Minibinder variants against a Sphingobacterium endonuclease

The target was an endonuclease from Sphingobacterium, possibly a single domain of it: MEKYTVYIVTDSNRTYLETGICTDINMRLAEIKDASSILFAGTARLNNMVYTEIFDNKEQAETRQQQLKHFTRMQRERLVRSKNPNWLNLTMAPAPMSNKKVVVYA

The starting binder had 81 residues: GPPTPEEREAINEALRGLFARLRRHLKKRGQLDVFEDIYRVYAAGDDKEFLAVIARHAAKGSVFLEIFYNQVERLLKARNQ

Structure prediction before any mutation:
């Protein structure tokens, strides 16, 4: 069963809030990092995946991505804060205190 | 409100920079035909059609063109307030 991830990525300054859909989070983030380094002339890198929703059904994931695509910046910020108020990079390994609360959003 | 002349020029300069980076990227990939298609539609002056042609090429699976689309859309919205 293939899983579909609807995500929001941002740069360290939260200048950009880009949405997307993928089946391989690590491969997609690498693609985003490469593209943003070229397109932003190295001034901002989309390194931080700050929101995810995971689906087993492609059509549901695509419907949700279309919805997020039409969100305003304020709506995207509100969505991120609802599940990830500290804006943690969800693709980073937990710190050495891994048995402590880890914010995981989906 | 509409952008000031200074803001409009900054937006246009940003668009020119995005196009230059797009061209270099597509040239390296042997895809200057894609660049020419996008540029021709842009030159026609219809922002909606310009965004549409980018989206059609991005739909073929290019993350680069997806991010390019989003940056162009942001700049066009700022210019057309």
């Amino acid at each position: 069963m293939e899983k579909y991830t609807v995500y929001i990525v941002t740069d360290s300054n939260r200048t950009y809030l880009e949405t997307g859909i993928c089946t391989d989070i690590n491969m997609r983030l690498a693609e985003i990092k490469d593209a943003s380094s070229i397109l932003f002339a190295g001034t901002a890198r989309l390194n931080n995946m700050v929101y995810t929703e995971i689906f087993d059904n492609k059509e549901q994931a695509e419907t949700r991505q279309q919805q997020l695509k039409h969100f305003t910046r304020m709506q995207r910020e509100r969505l991120v804060r609802s599940k990830n108020p500290n804006w943690l990079n969800l693709t980073m390994a937990p710190a050495p205190m891994s048995n402590k609360k880890v914010v995981v959003y989906a | 409100g509409p952008p000031t002349p200074e803001e409009r020029e900054a937006i246009n300069e940003a668009l020119r920079g995005l196009f230059a980076r797009l061209r270099r990227h597509l040239k390296k990939r042997g895809q200057l035909d894609v660049f020419e298609d996008i540029y021709r539609v842009y030159a026609a002056g219809d922002d909606k059609e310009f965004l549409a042609v980018i989206a059609r090429h991005a739909a073929k699976g290019s993350v680069f063109l997806e991010i390019f689309y989003n940056q162009v859309e942001r700049l066009l919205k700022a210019r057309n307030q």

The site centred on a helical stretch of the target carrying R28, E31, I32, A35, S36, I38 and L39, bordered by strand residue E18 and loop residues Y16, F40, A41 and L46. The binder met it mainly through helix 4, from V63 to R74, with R21 reaching in from helix 1. Every structure and binding outcome here was computed, and nothing was measured. Each round mutated the best design so far, called the parent sequence, and was compared with it.

In round 1, under F64W and Q71Y, predicted binding was severely impaired. Binder F64 had rested on target A35, I38 and L39, while binder Q71 touched target Y16 and F40 and hydrogen-bonded to E18. No reliable pose emerged. The larger rings may have crowded helix 4, but neither was tested alone.

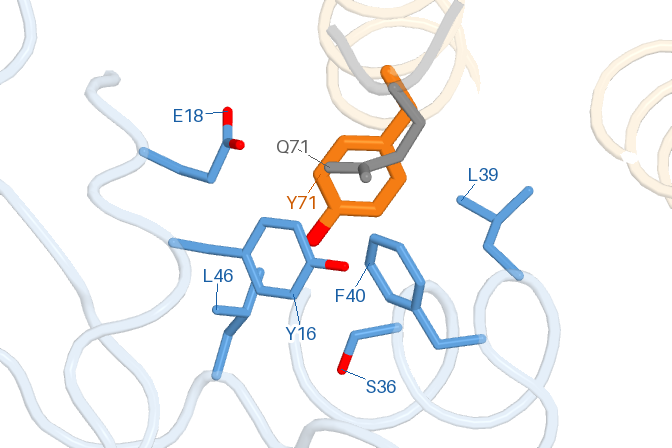
Q71Y near target Y16, E18 and F40, with the old side chain gray, the new one orange and target residues blue. These views use one predicted model apiece and draw its polar contacts as dashes; the discussion ignores those that don't recur across predictions.

With I67V and Q71M in round 2, the complex was predicted to form more readily. Binder position 67 exchanged target I32 for A35 and S36, keeping L39. M71 gave up target Y16 and E18 to lie against L39 and F40, and binder L18 also reached L39. Closer nonpolar packing around that leucine may have helped. Both mutations were carried forward.

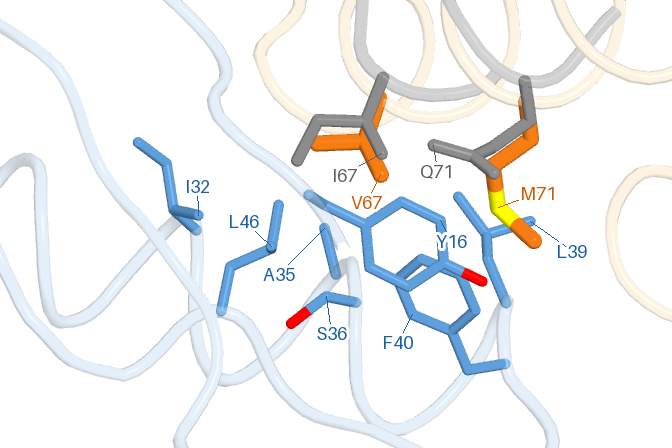
I67V and Q71M with target A35, S36, L39 and F40.

The modelled interface for F64V and R74H in round 3 was likely worse than that of the parent sequence. The smaller V64 lost target I38, and H74 kept target Y16 but lacked arginine's salt bridge to E18. Helix 1 gained contacts with target L39 and F40, yet binder R21 lost both hydrogen bonds to the target backbone.

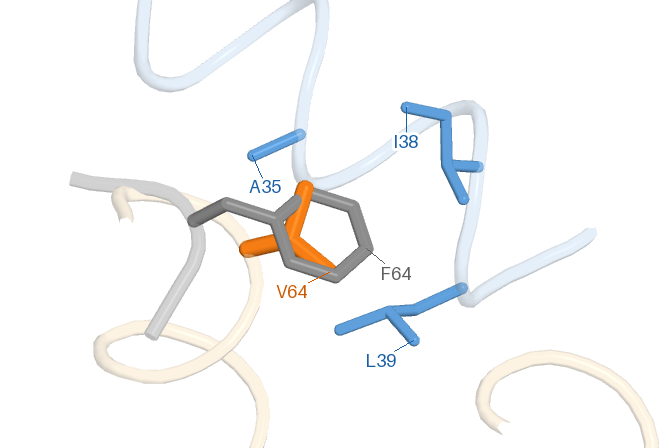
F64V with target A35, I38 and L39.

Under R21A and R74K in round 4, computed binding was greatly impaired, leaving no dependable pose. Binder R21 had hydrogen-bonded to the backbone of target I38 and L39 and leaned on both, as well as A41. Alanine's side chain cannot make those bonds, whereas lysine retains the charge at 74, making R21A the likelier cause.

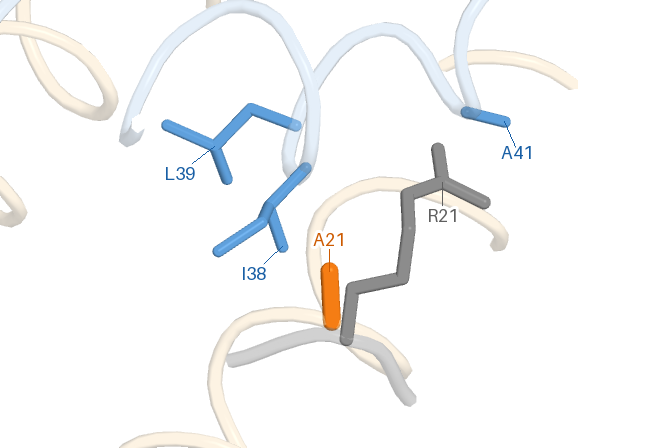
R21A with target I38, L39 and A41.

With R21Y alone in round 5, the complex was expected to form far less readily. The binder could not be placed confidently. Tyrosine presumably could not reproduce the flexible reach and multiple hydrogen-bond donors that suit arginine to backbone carbonyls.

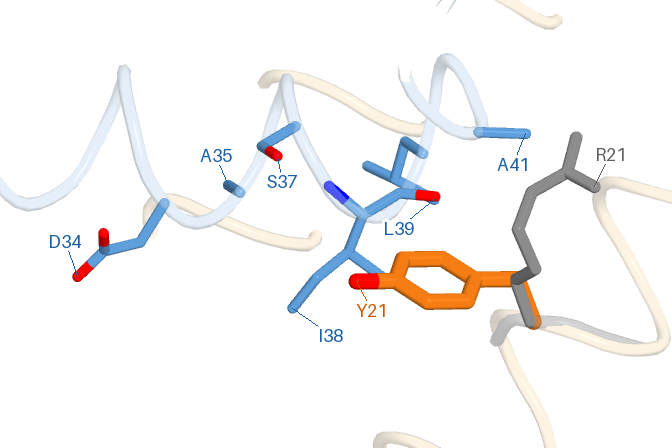
R21Y laid onto the earlier design's pose, near target I38, L39 and A41.

In round 6, F68V and M71V gave a predicted interface likely far worse than that of the parent sequence, with no trustworthy pose. Both original residues had covered target L39, and M71 also met F40. Short, branched valines may have left this patch uncovered or weakened helix 4.

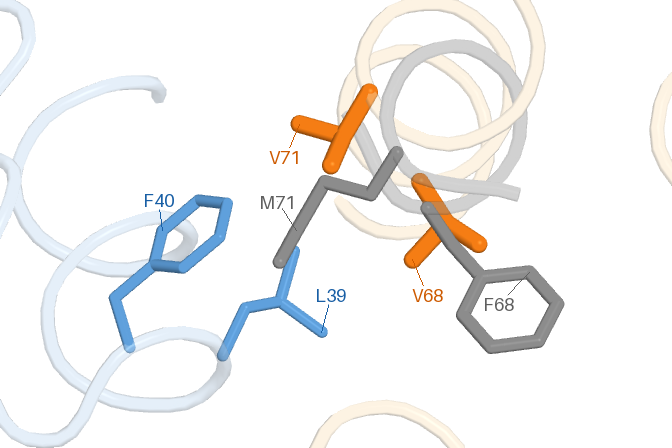
F68V and M71V with target L39 and F40.

Under V63I in round 7, modelled binding was impaired. Binder I63 touched target R28, E31 and I32 just as valine had, so the contacts did not explain the decline. There may have been little room for an extra carbon.

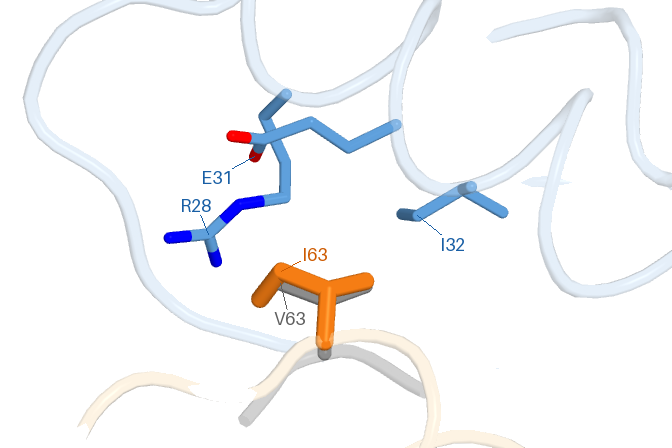
V63I with target R28, E31 and I32.

With M71Q and R74H in round 8, the complex was computed to form more readily. Restored Q71 left target L39 for Y16 and kept F40. H74 lay against target Y16 and E18, replacing the salt bridge with a hydrogen bond. These polar side chains plausibly suited this edge of the site, although binder N70 lost its hydrogen bond to E18 and binder R21 its packing against target I38. Both mutations entered the parent sequence, and their success suggested that F64V had been the liability in round 3.

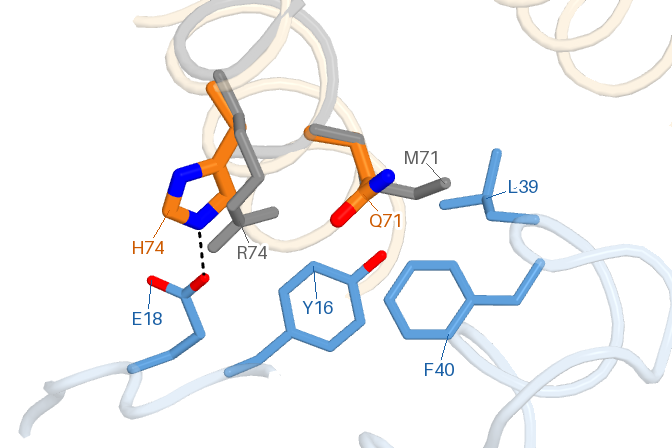
M71Q and R74H with target Y16, E18, L39 and F40.

The computed interface for L18W in round 9 was likely much worse than that of the parent sequence. This helix 1 position switched from target L39 to F40, while binder V67 gained target I32 and binder Q71 lost target Y16. The bulky indole may have nudged the binder out of its fit.

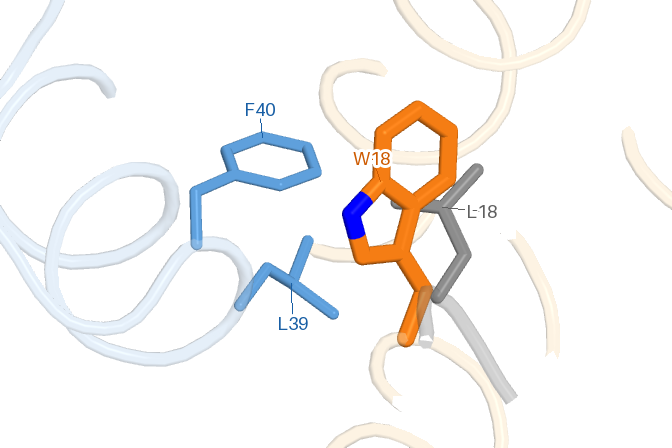
L18W with target L39 and F40.

Under V63E and F64I in round 10, predicted binding was sharply impaired, and no convincing pose remained. Glutamate put a negative charge where valine had met target R28, E31 and I32, while isoleucine removed the ring covering target A35, I38 and L39. Either could have been responsible.

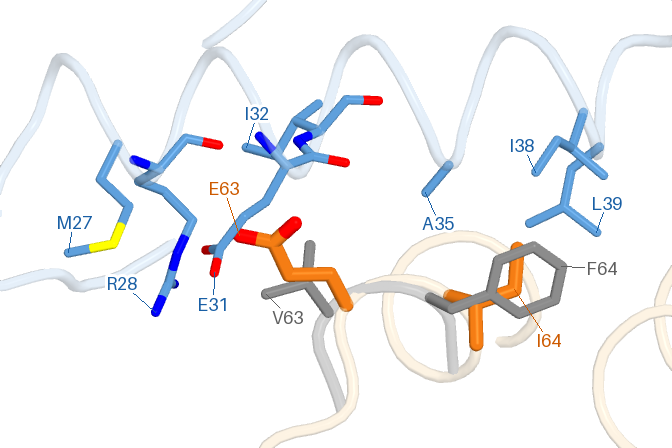
V63E and F64I laid onto the earlier design's pose, near target R28, E31, I32, I38 and L39.

With A20R and H74R in round 11, the complex was expected to form about as readily as before. Binder position 20 made no lasting target contact in either form. R74 recovered the salt bridge to target E18, and binder N70 and Q71 gained hydrogen bonds to it. The extra polar contacts brought no evident advantage, and the parent sequence stayed unchanged.

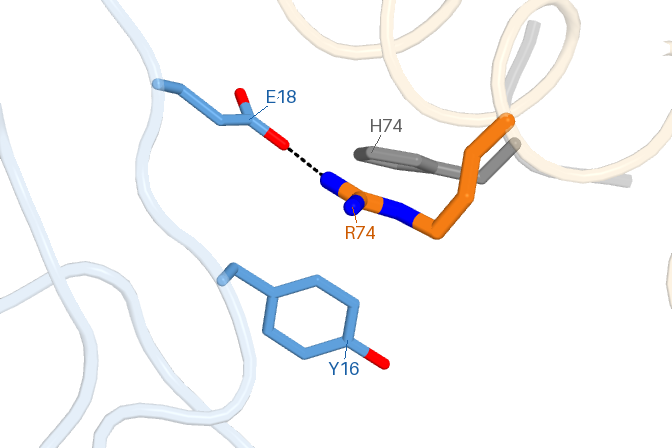
H74R with target Y16 and E18.

In round 12, R21W and N70E produced a modelled interface likely far poorer than that of the parent sequence, without a reliable pose. Tryptophan replaced the arginine that held the target backbone, and E70 introduced an acid beside target E18. Lost hydrogen bonds and charge repulsion were both plausible causes.

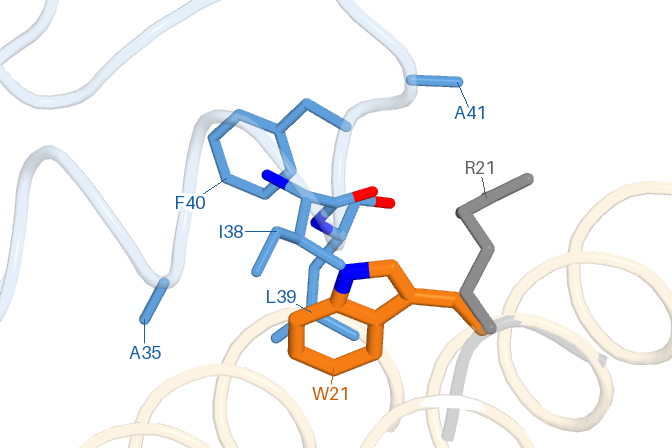
R21W laid onto the earlier design's pose, near target I38, L39 and A41.

Under R21F and V67L in round 13, computed binding was heavily impaired, and the binder's placement became uncertain. Phenylalanine offered no side-chain donor to the target backbone. Leucine may also have fitted poorly against target A35, S36 and L39, though losing R21 could have sufficed.

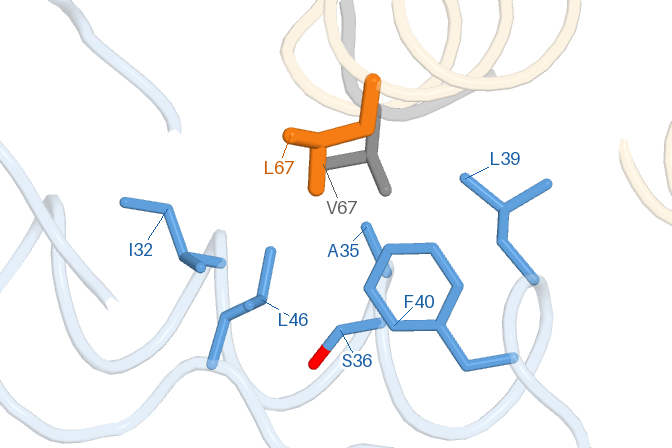
V67L with target I32, A35, S36 and L39.

With L22A in round 14, the complex was predicted to form more readily. Binder L22 had made no consistent target contact, and A22 only grazed target L39. Binder H25, however, now settled against target I38, while R21 lost its hydrogen bond to that residue's backbone. The benefit was probably indirect, with the smaller side chain letting helix 1 sit differently. L22A was carried forward.

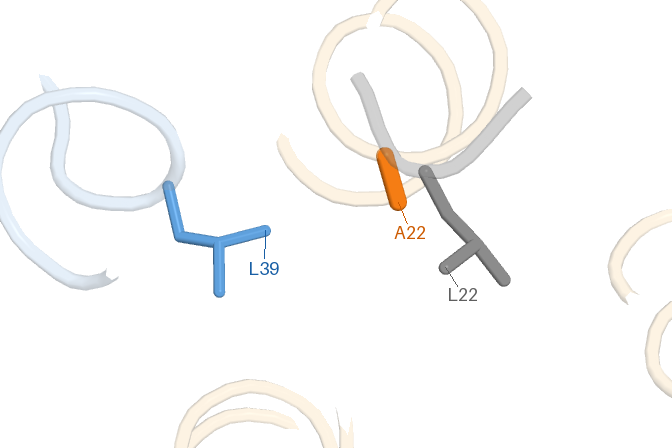
L22A with target L39.

The predicted interface for E13R and Q31K in round 15 was likely worse than that of the parent sequence. These binder positions, in helices 1 and 2, had no steady hold on the target before or after. Both mutations made the binder more positive, but the contacts offered no explanation.

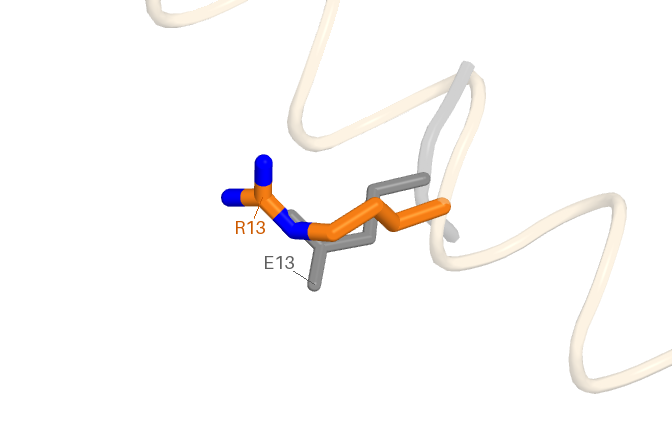
E13R, with no target residue close enough to be drawn.

Under R21Y and A22Y in round 16, modelled binding was severely impaired, with no credible pose. Binder R21 had still hydrogen-bonded to the backbone of target L39 and touched A41. Tyrosine at 22 may have added crowding, but R21Y alone had already been very damaging.

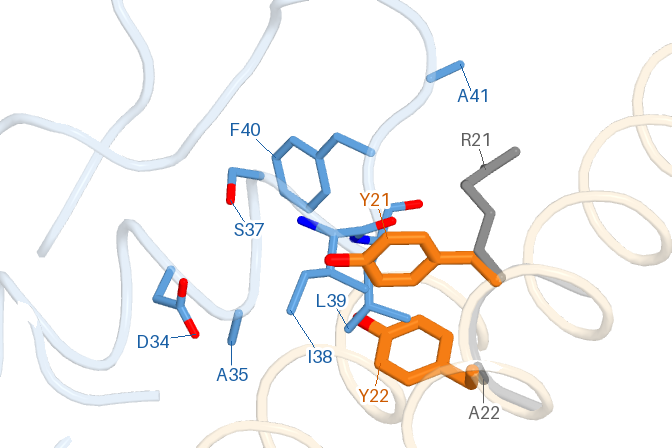
R21Y and A22Y laid onto the earlier design's pose, near target I38, L39, F40 and A41.

The best design overall came from round 14, carried L22A, I67V and R74H, and ranked far above the start with a confidently predicted interface: GPPTPEEREAINEALRGLFARARRHLKKRGQLDVFEDIYRVYAAGDDKEFLAVIARHAAKGSVFLEVFYNQVEHLLKARNQ

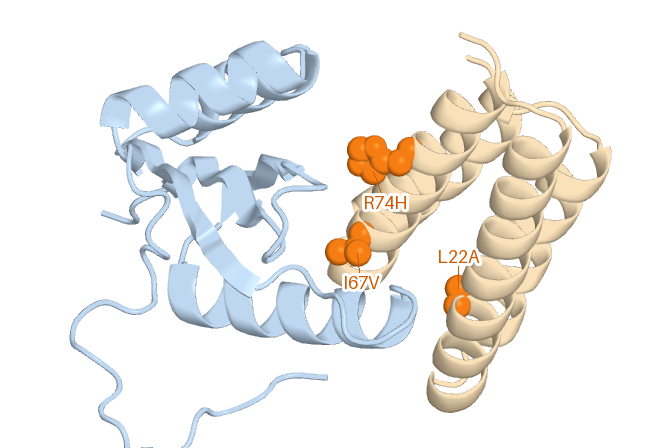
The final complex, with the target pale blue, the binder pale orange and side chains differing from the start as orange spheres.

The predictions favored a binder that enclosed target L39 with nonpolar side chains: leucine at 18, phenylalanines at 64 and 68, and a compact valine at 67. They also favored arginine at 21 to hydrogen-bond with the target backbone, valine at 63 against target R28, E31 and I32, and alanine at 22, with H25 resting on target I38. Facing target Y16, E18 and F40, the preferred binder residues were the polar N70, Q71 and H74, although a variant with R74 did about as well.

The clearest thing to avoid was replacing binder R21, since every variant lacking it was predicted to bind far worse. Added bulk at 18 or 63 was also disfavored. Replacing either phenylalanine, placing acids at 63 or 70, and adding positive charge at 13 and 31 looked risky, though that evidence came only from paired mutations.